# Shaping an antibody against an ATP-cone protein

Our starting design was an antibody Fv that sat against a mostly helical patch of its target, an ATP-cone domain-containing protein from the DPANN group. Every structure and every effect on binding that follows came from computation, with nothing measured at the bench.

The target sequence: MVKVVKKGGKKEAFVPKKIRTSVQMAAKEAGMAPRQIGDLIEDVAEPVIKLYSKRRVVKTADLRRSLLGRLDRKAKKVSAAWRRHERKRKKK

The starting design: VH: QVQLLESGGKLVKPGGSLRLSCAASGFTISNYNMIWIRQAPGKGLEWISYIIRRRPIEIYADSLMGRFTISRDNAKNSLYLQMNSLRTEDTAVYYCAREGPTYSGYGHRHYYIDHWGQGTLVTVSS VL: DIVMTQSPLSLPVTPGEPASISCRSSQSLLNKYGYNDLEWYLQKPGQSPQLLIYLASKRYSGVPDRFSGSGSGTDFTLKISRVEAEDAGVYYCMQNMYSDSTFGGGTKVEIK

Folding the sequences together gives this model.
Amino acid sequence: MVKVVKKGGKKEAFVPKKIRTSVQMAAKEAGMAPRQIGDLIEDVAEPVIKLYSKRRVVKTADLRRSLLGRLDRKAKKVSAAWRRHERKRKKK
Amino acid sequence: QVQLLESGGKLVKPGGSLRLSCAASGFTISNYNMIWIRQAPGKGLEWISYIIRRRPIEIYADSLMGRFTISRDNAKNSLYLQMNSLRTEDTAVYYCAREGPTYSGYGHRHYYIDHWGQGTLVTVSS
Amino acid sequence: DIVMTQSPLSLPVTPGEPASISCRSSQSLLNKYGYNDLEWYLQKPGQSPQLLIYLASKRYSGVPDRFSGSGSGTDFTLKISRVEAEDAGVYYCMQNMYSDSTFGGGTKVEIK
């Protein structure tokens, strides 16, 4: 059973749906159409899920780095939307 | 032969709920993006919702404001639309449609909506 | 949202004559692979829509070659070289490159 370690040391269950949803929301915010969002999930989210589902513990930072690295190559507008969302949360 | 058959459209009062069904035959529903599109009487076409092929990823038009839920039942080869908090402006013919990949040579995926059902009429009125 | 603007709104045509329908997108539909992500649909009277053209210029299987699509970027055209009675109906362009997917307002082709 895979655990995700948050920045404060708290552990949570590894939930693939959360990863897919995060990519979906960033893609929609970037204006990506439904047909492309589905392809992005298969090309970005699923490889990350497969990579980390074999581990006992995964750091949130490692998941983020893997997802954003892939988005930067495949869909720069989506990774930009992701980073804008993060900046907005910090300025609240 | 590919067919899509919608059902469940009827008269409902504002604030009511209704579930639409779409039975698919001649293809495996989970291999295609599935779509609800509506057309108000005398008006144009409006996209409502997608459910993505292979994955249960649902995407909705912003105008729905969380009132509708799309779902797929692979065992029954069927698509559904749960409509809640219905308003008079939801009065329309509701179409079920499929959107499948086609490929240009180099493996570039392209999509188009190649089959539409006959539609089912939802009327929201006092 | 991307606005899809069609003209004319109504197009009366004599059988055997050509017809031309315009569609303009508020943003470019040219994708990163060099294709224009623009589709054309026909809704005949009393029927559900049917696909005519995809990727701006490619005819769907079974669509007669009197239908042709052209254009790039923001400006697209559907042409019918010789209109037949069964071509009557409302023609819609659609973009599905940007969310939310949007249709043009429609062009009603009427046979005189």
């Amino acid at each position: 059973m895979v655990k995700v370690v948050k920045k404060g040391g708290k552990k949570e269950a590894f939930v693939p749906k959360k990863i897919r949803t995060s990519v979906q929301m960033a893609a929609k915010e970037a204006g990506m159409a439904p047909r492309q969002i589905g392809d992005l999930i298969e090309d970005v989210a699923e490889p990350v899920i497969k990579l980390y589902s074999k581990r006992r513990v995964v750091k949130t930072a490692d998941l983020r780095r893997s997802l954003l690295g892939r988005l930067d190559r495949k869909a720069k507008k989506v990774s930009a939307a992701w980073r804008r969302h993060e900046r907005k949360r910090k300025k609240k | 032969q590919v067919q899509l058959l919608e059902s469940g459209g009827k008269l409902v009062k504002p604030g009511g709920s209704l579930r639409l069904s779409c039975a698919a035959s001649g293809f495996t529903i989970s291999n295609y993006n599935m779509i609800w599109i509506r057309q108000a009487p005398g008006k144009g076409l409006e996209w409502i919702s997608y459910i993505i092929r292979r994955r249960p990823i649902e995407i909705y038009a912003d105008s729905l404001m969380g009132r509708f839920t799309i779902s797929r039942d692979n065992a029954k080869n069927s698509l559904y639309l749960q409509m809640n908090s219905l308003r008079t402006e939801d009065t329309a013919v509701y179409y079920c449609a499929r959107e499948g990949p086609t490929y240009s040579g180099y493996g570039h995926r392209h999509y188009y909506i190649d089959h539409w059902g006959q539609g089912t009429l939802v009327t929201v009125s006092s | 949202d991307i606005v899809m603007t069609q003209s004319p709104l109504s197009l009366p045509v004599t059988p055997g004559e050509p017809a031309s329908i315009s569609c303009r997108s508020s943003q470019s539909l040219l994708n990163k692979y060099g294709y224009n992500d623009l589709e054309w649909y026909l809704q005949k009277p009393g029927q559900s829509p049917q696909l005519l053209i995809y990727l701006a210029s490619k005819r769907y299987s079974g669509v007669p070659d009197r239908f042709s699509g052209s254009g790039s970027g923001t400006d697209f055209t559907l042409k019918i070289s010789r209109v037949e009675a069964e071509d009557a109906g409302v023609y819609y362009c659609m973009q599905n490159m940007y969310s939310d997917s949007t249709f043009g307002g429609g062009t009603k082709v009427e046979i005189k």

Numbering ran sequentially along each chain, and residues with no heavy-chain or light-chain label belong to the target.

Let's look at how the two fitted together. R35 was surrounded: it formed salt bridges with heavy-chain E99 and light-chain D37 and E39, and lay against heavy-chain Y111 and light-chain N96. Next door, P34 rested on heavy-chain W47, Y50 and I59. Further along the helix, the acidic D39, E42, D43 and E46 faced heavy-chain R53, R55 and R109. Each variant was made from the best design so far, the incumbent, and compared with it.

## Heavy-chain R55->K

Heavy-chain R55->K was predicted to leave binding about the same. In CDR-H2, the arginine had bridged E42 and E46 while sitting near the like charge of R20. Lysine kept the E46 bridge and the awkward neighbour, but let go of E42. Elsewhere, light-chain M97 gained a backbone hydrogen bond with A33, and heavy-chain I57 slipped off Q24. Keeping the positive charge probably preserved most of the balance, and the starting design stayed.

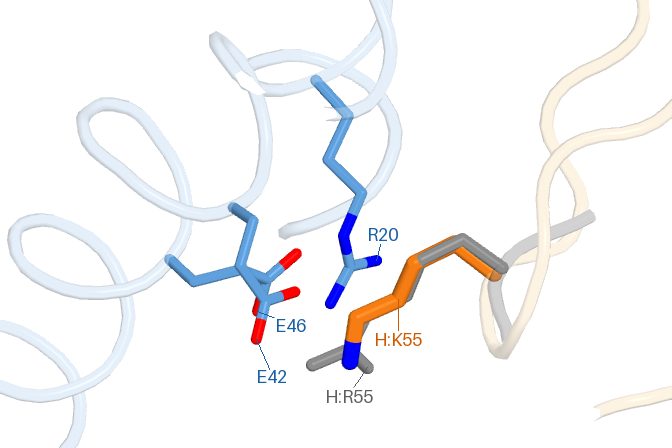
Heavy-chain R55->K beside R20, E42 and E46, with the old side chain in gray, the new one in orange and target residues in blue. In every panel, a dashed line is a polar contact in that particular model; the description keeps to bonds found in a majority of the models.

## Heavy-chain E58->Q

With heavy-chain E58->Q, predicted binding was essentially unchanged. This CDR-H2 residue hydrogen-bonded to Q24 through its backbone, which glutamine did just as well. The side chain's charge apparently mattered little, and the mutation was not kept.

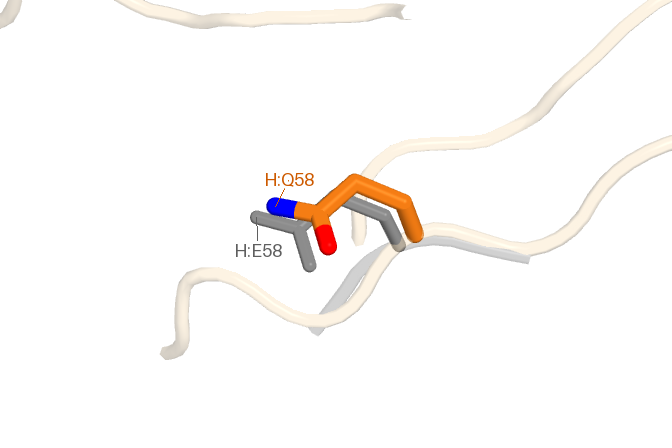
Heavy-chain E58->Q, with no target residue near enough to draw.

## Heavy-chain P101->R

Heavy-chain P101->R was predicted to strengthen binding. Yet neither proline nor arginine touched the target steadily from this CDR-H3 position, and heavy-chain R55 even lost its bridge to E42. The contacts did not explain the gain. Removing proline might have freed the loop, or the added charge might have suited the acidic helix from a distance. This variant became the incumbent.

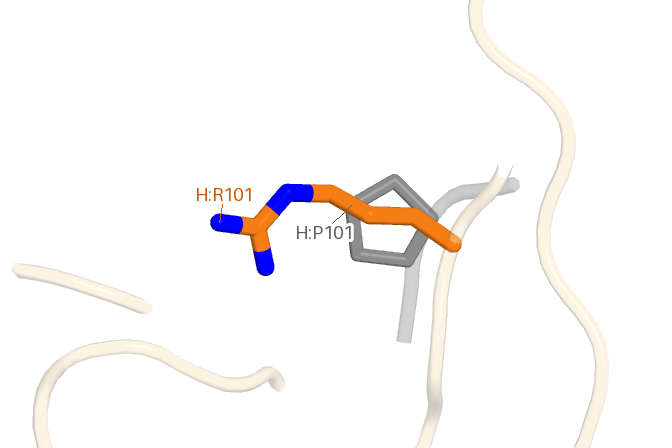
Heavy-chain P101->R, with no target residue within drawing range.

## Heavy-chain R53->Y

Heavy-chain R53->Y brought no clear predicted change. Although this CDR-H2 arginine had bridged D39 at the start, it had no steady partner in the incumbent, and tyrosine only grazed E42. Heavy-chain R55 recovered its E42 bridge, and the backbone of heavy-chain Y60 bonded to K28. There seemed to be little at stake here, and arginine stayed.

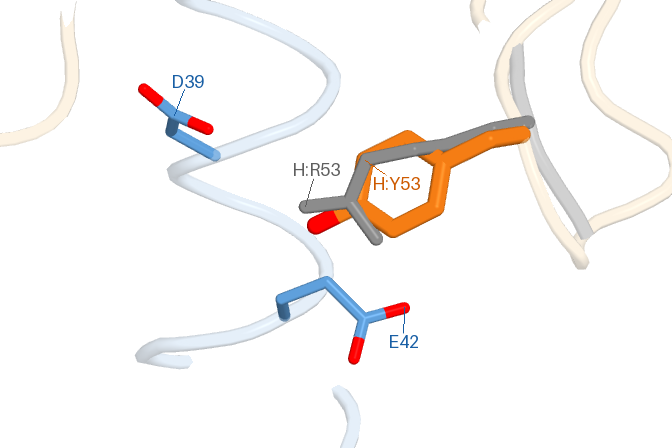
Heavy-chain R53->Y near D39 and E42.

## Light-chain M97->G and S99->V

Together, light-chain M97->G and S99->V were predicted to impair binding severely. Both lay in CDR-L3. Glycine, like methionine, only brushed G31, A33 and Q36. Valine leaned against K28 and G31 but lacked serine's backbone hydrogen bond with G31. Light-chain D37 also lost its bridge to R35, and heavy-chain I57 left Q24. A flexible glycine and a branched valine may have unsettled the loop, though we could not separate their effects. Both were discarded.

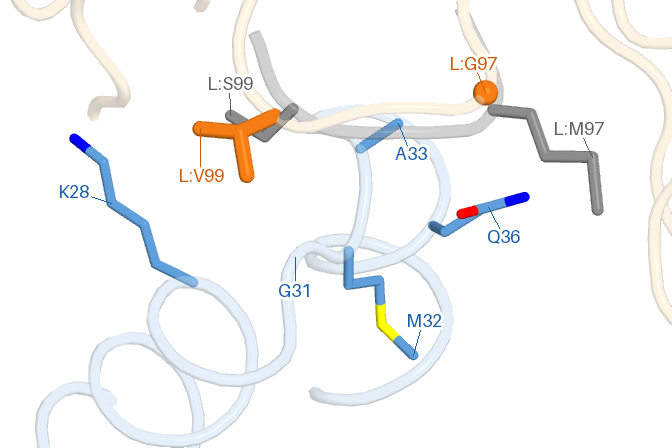
Light-chain M97->G and S99->V alongside K28, G31, M32, A33 and Q36.

## Heavy-chain R109->K and light-chain S99->K

The pairing of heavy-chain R109->K and light-chain S99->K was expected to bind about as well as the incumbent. In CDR-H3, arginine had lain against D39 and bridged both D39 and D43, while lysine held only the D39 bridge. The light-chain lysine rested against K28 and G31 and preserved the backbone bond to G31. Retaining the charge and that bond may have been enough to break even, and the incumbent stood.

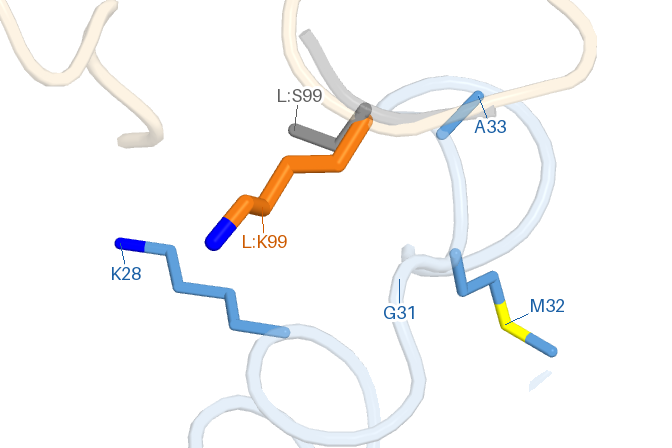
Light-chain S99->K next to K28, G31, M32 and A33.

## Heavy-chain R55->L and light-chain N96->E

Combining heavy-chain R55->L with light-chain N96->E gave a large predicted loss. Leucine still touched E46, giving up the salt bridge but escaping the repulsion from R20. In CDR-L3, glutamate added a bridge to R35 and lost asparagine's backbone bond to Q36, which light-chain M97 took over. Heavy-chain I57 came away from Q24.

Those exchanges hardly accounted for so large a drop. Perhaps another acid crowded the carboxylates already around R35, but neither mutation was isolated. The pair was dropped.

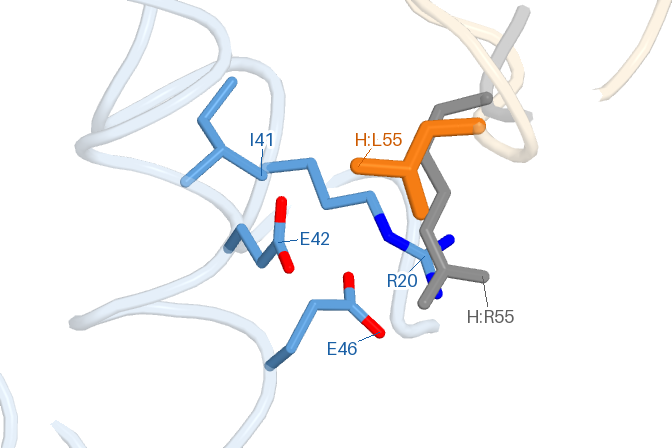
Heavy-chain R55->L among R20, I41, E42 and E46.

## Heavy-chain Y111->E and light-chain S99->L

The variant with heavy-chain Y111->E and light-chain S99->L was expected to be a much weaker binder. It could not be placed reliably on the target, so we had only the old contacts to reason from. The CDR-H3 tyrosine had lain against R35 and D39 and hydrogen-bonded to D39, while the serine had made the backbone bond to G31. Glutamate would remove the ring and bring negative charge toward D39, a plausible cause, although leucine could have contributed. Neither was retained.

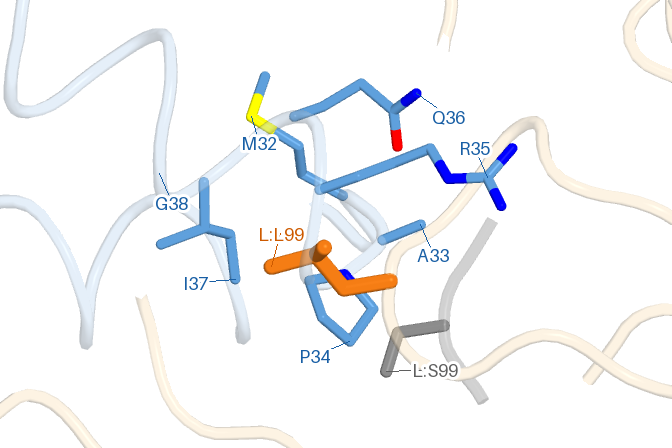
Light-chain S99->L, with the variant laid onto the earlier design's pose, beside the target stretch from M32 to G38.

## Heavy-chain I52->S and E99->D

Heavy-chain I52->S and E99->D were jointly predicted to improve binding. In CDR-H2, serine gave up isoleucine's contact with G38. In CDR-H3, the shorter aspartate kept both the packing and the salt bridge with R35.

The surroundings shifted too. Heavy-chain R54 bridged E42, heavy-chain I57 met I37, and light-chain D100 bridged K28. In exchange, the bridges from heavy-chain R55 to E46 and light-chain D37 to R35 disappeared, as did the packing of heavy-chain R109 on D39. Smaller side chains may have let the helix settle differently, but the credit belonged to the pair, which entered the incumbent.

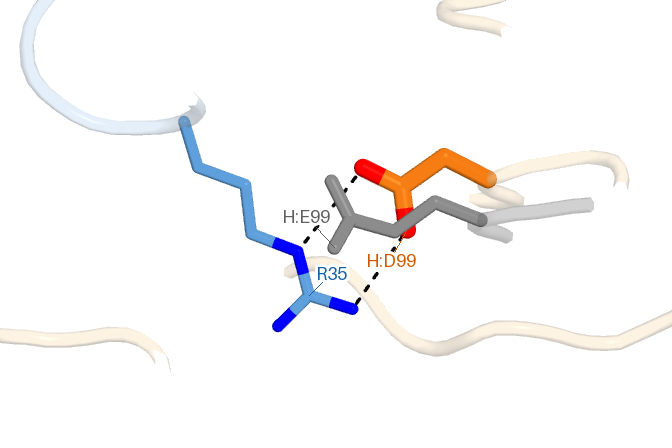
Heavy-chain E99->D beside R35.

## Heavy-chain R109->S and light-chain Y98->E

Heavy-chain R109->S with light-chain Y98->E was predicted to diminish binding sharply, and no trustworthy pose emerged. The arginine had bridged D39 and D43, which a short, neutral serine could not do. The CDR-L3 tyrosine had merely skimmed G31, M32 and A33. Losing the bridges was a possible cause, but so was the new negative charge, and we kept the incumbent.

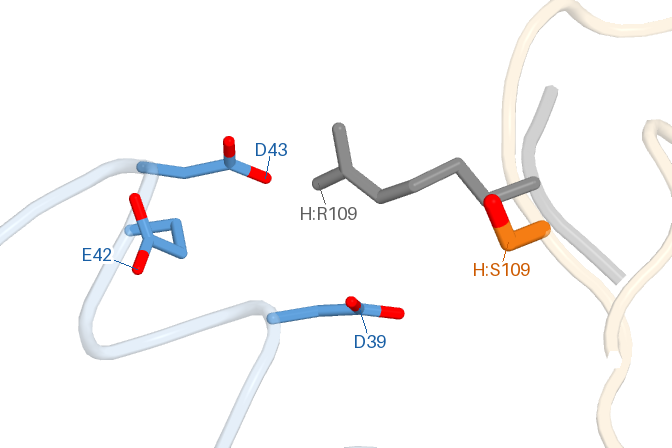
Heavy-chain R109->S with D39, E42 and D43.

## Light-chain E39->M and N96->K

For light-chain E39->M and N96->K, the result was a steep predicted loss. The model again found no dependable placement. Both original residues had served R35, the CDR-L1 glutamate with a salt bridge and the asparagine by packing. Removing an acid while adding a base probably made the pocket inhospitable to an arginine. The pair was set aside.

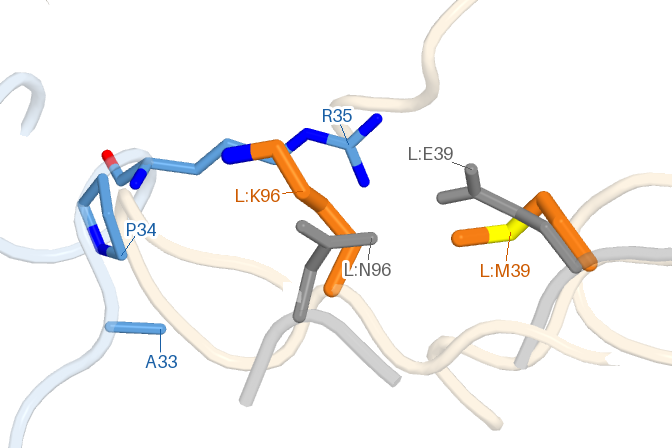
Light-chain E39->M and N96->K near A33, P34 and R35, with the variant laid onto the earlier design's pose.

## Heavy-chain Y50->H and light-chain S99->A

Predicted binding held roughly level with heavy-chain Y50->H and light-chain S99->A. Histidine lay against P34 and R35 from CDR-H2, as tyrosine had. Alanine lost some packing on G31 but kept the backbone bond. Heavy-chain R53 and R55 regained bridges to D39 and E46, respectively, while heavy-chain I57 left I37. Another flat ring and another small residue seemed adequate substitutes, but they did not displace the incumbent.

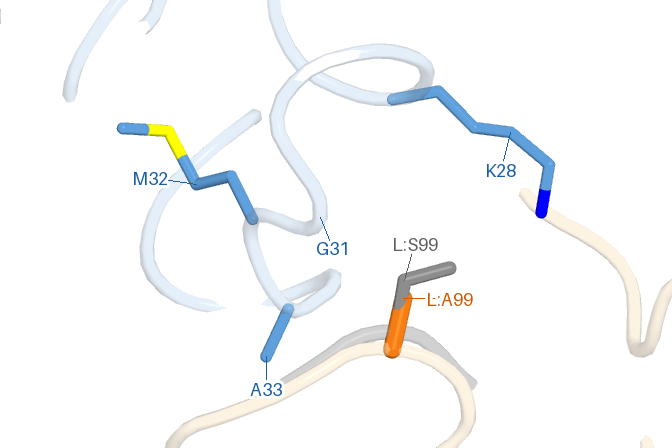
Light-chain S99->A beside K28, G31, M32 and A33.

## Heavy-chain R109->F and light-chain S101->V

Heavy-chain R109->F plus light-chain S101->V was predicted to make little difference. Phenylalanine lost the bridges to D39 and D43 and found no steady contact. In CDR-L3, valine settled against P34, which serine had only brushed. Heavy-chain R53 picked up D39, while heavy-chain R54 and light-chain D100 lost their bridges to E42 and K28. The new packing may have offset the losses, and the incumbent remained.

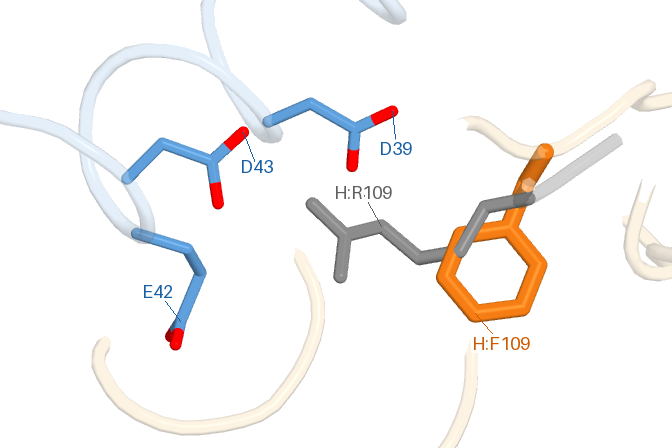
Heavy-chain R109->F near D39, E42 and D43.

## Heavy-chain R109->Q

On its own, heavy-chain R109->Q was predicted to weaken binding greatly. Glutamine made no steady contact, so the bridges to D39 and D43 vanished, and a new one from heavy-chain R53 to D39 did not rescue the variant. This suggested that positive charge was valuable here. Remember, though, that phenylalanine had been tolerated alongside a second mutation, so the charge was not indispensable in every setting. Arginine was retained.

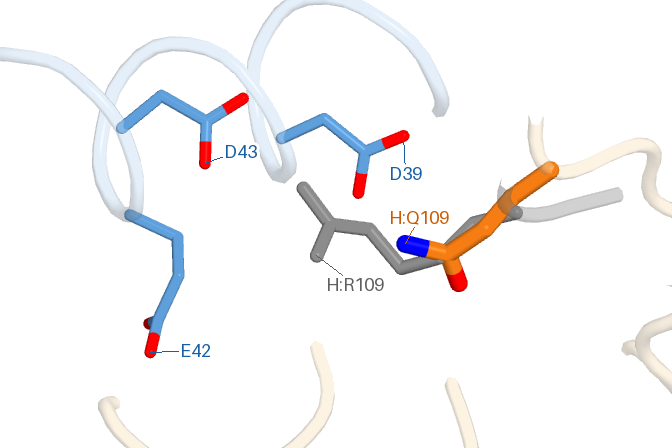
Heavy-chain R109->Q facing D39, E42 and D43.

## Heavy-chain R55->L and P56->D

Heavy-chain R55->L together with P56->D was predicted to boost binding. By now the arginine had no salt bridge, and lay against E46 and the like-charged R20. Leucine removed that repulsion and rested against E42 and E46. The neighbouring proline had barely reached K17, and aspartate made no steady contact. Heavy-chain I57 lost touch with Q24 and I37.

We had seen this leucine in a large predicted loss, but with a different partner mutation and an E46 bridge still to lose. Here it may have relieved repulsion cheaply, though aspartate could also have helped. Both were carried forward.

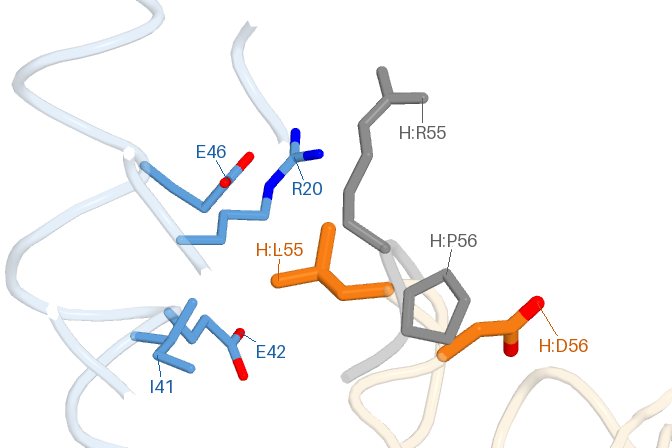
Heavy-chain R55->L and P56->D with R20, I41, E42 and E46.

## The design we ended with

That variant was the overall best. It carried heavy-chain I52->S, R55->L, P56->D, E99->D and P101->R, and was expected to be a far stronger binder than the start, with a confidently modelled interface.

Its sequence: VH: QVQLLESGGKLVKPGGSLRLSCAASGFTISNYNMIWIRQAPGKGLEWISYISRRLDIEIYADSLMGRFTISRDNAKNSLYLQMNSLRTEDTAVYYCARDGRTYSGYGHRHYYIDHWGQGTLVTVSS VL: DIVMTQSPLSLPVTPGEPASISCRSSQSLLNKYGYNDLEWYLQKPGQSPQLLIYLASKRYSGVPDRFSGSGSGTDFTLKISRVEAEDAGVYYCMQNMYSDSTFGGGTKVEIK

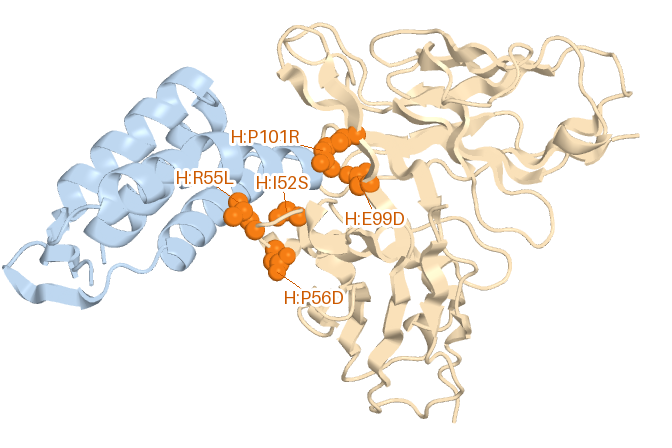
The whole final complex, with the target in pale blue, the binder in pale orange and the side chains that differ from the start as orange spheres.

## What this target wanted

The predictions favored a pocket for R35 built from acids at heavy-chain 99 and light-chain 39, with heavy-chain Y111 and light-chain N96 alongside. They favored arginine at heavy-chain 109 facing D39 and D43, and aromatic or aliphatic side chains at heavy-chain 47, 50 and 59 around P34. At the edges, heavy-chain D62 and light-chain D100 paired with K28, while the backbones of heavy-chain 58 and light-chain 99 held Q24 and G31. In CDR-H2, they favored leucine at 55 when paired with aspartate at 56, and serine at 52 when paired with the shorter acid at heavy-chain 99. Arginine beat proline at heavy-chain 101 without any steady contact.

The clearest thing to avoid was glutamine at heavy-chain 109. On the less certain evidence of paired mutations, the predictions also argued against either charge at light-chain 96, removing the acid at light-chain 39, an acid in place of heavy-chain Y111, and CDR-L3 changes that broke the backbone bond to G31.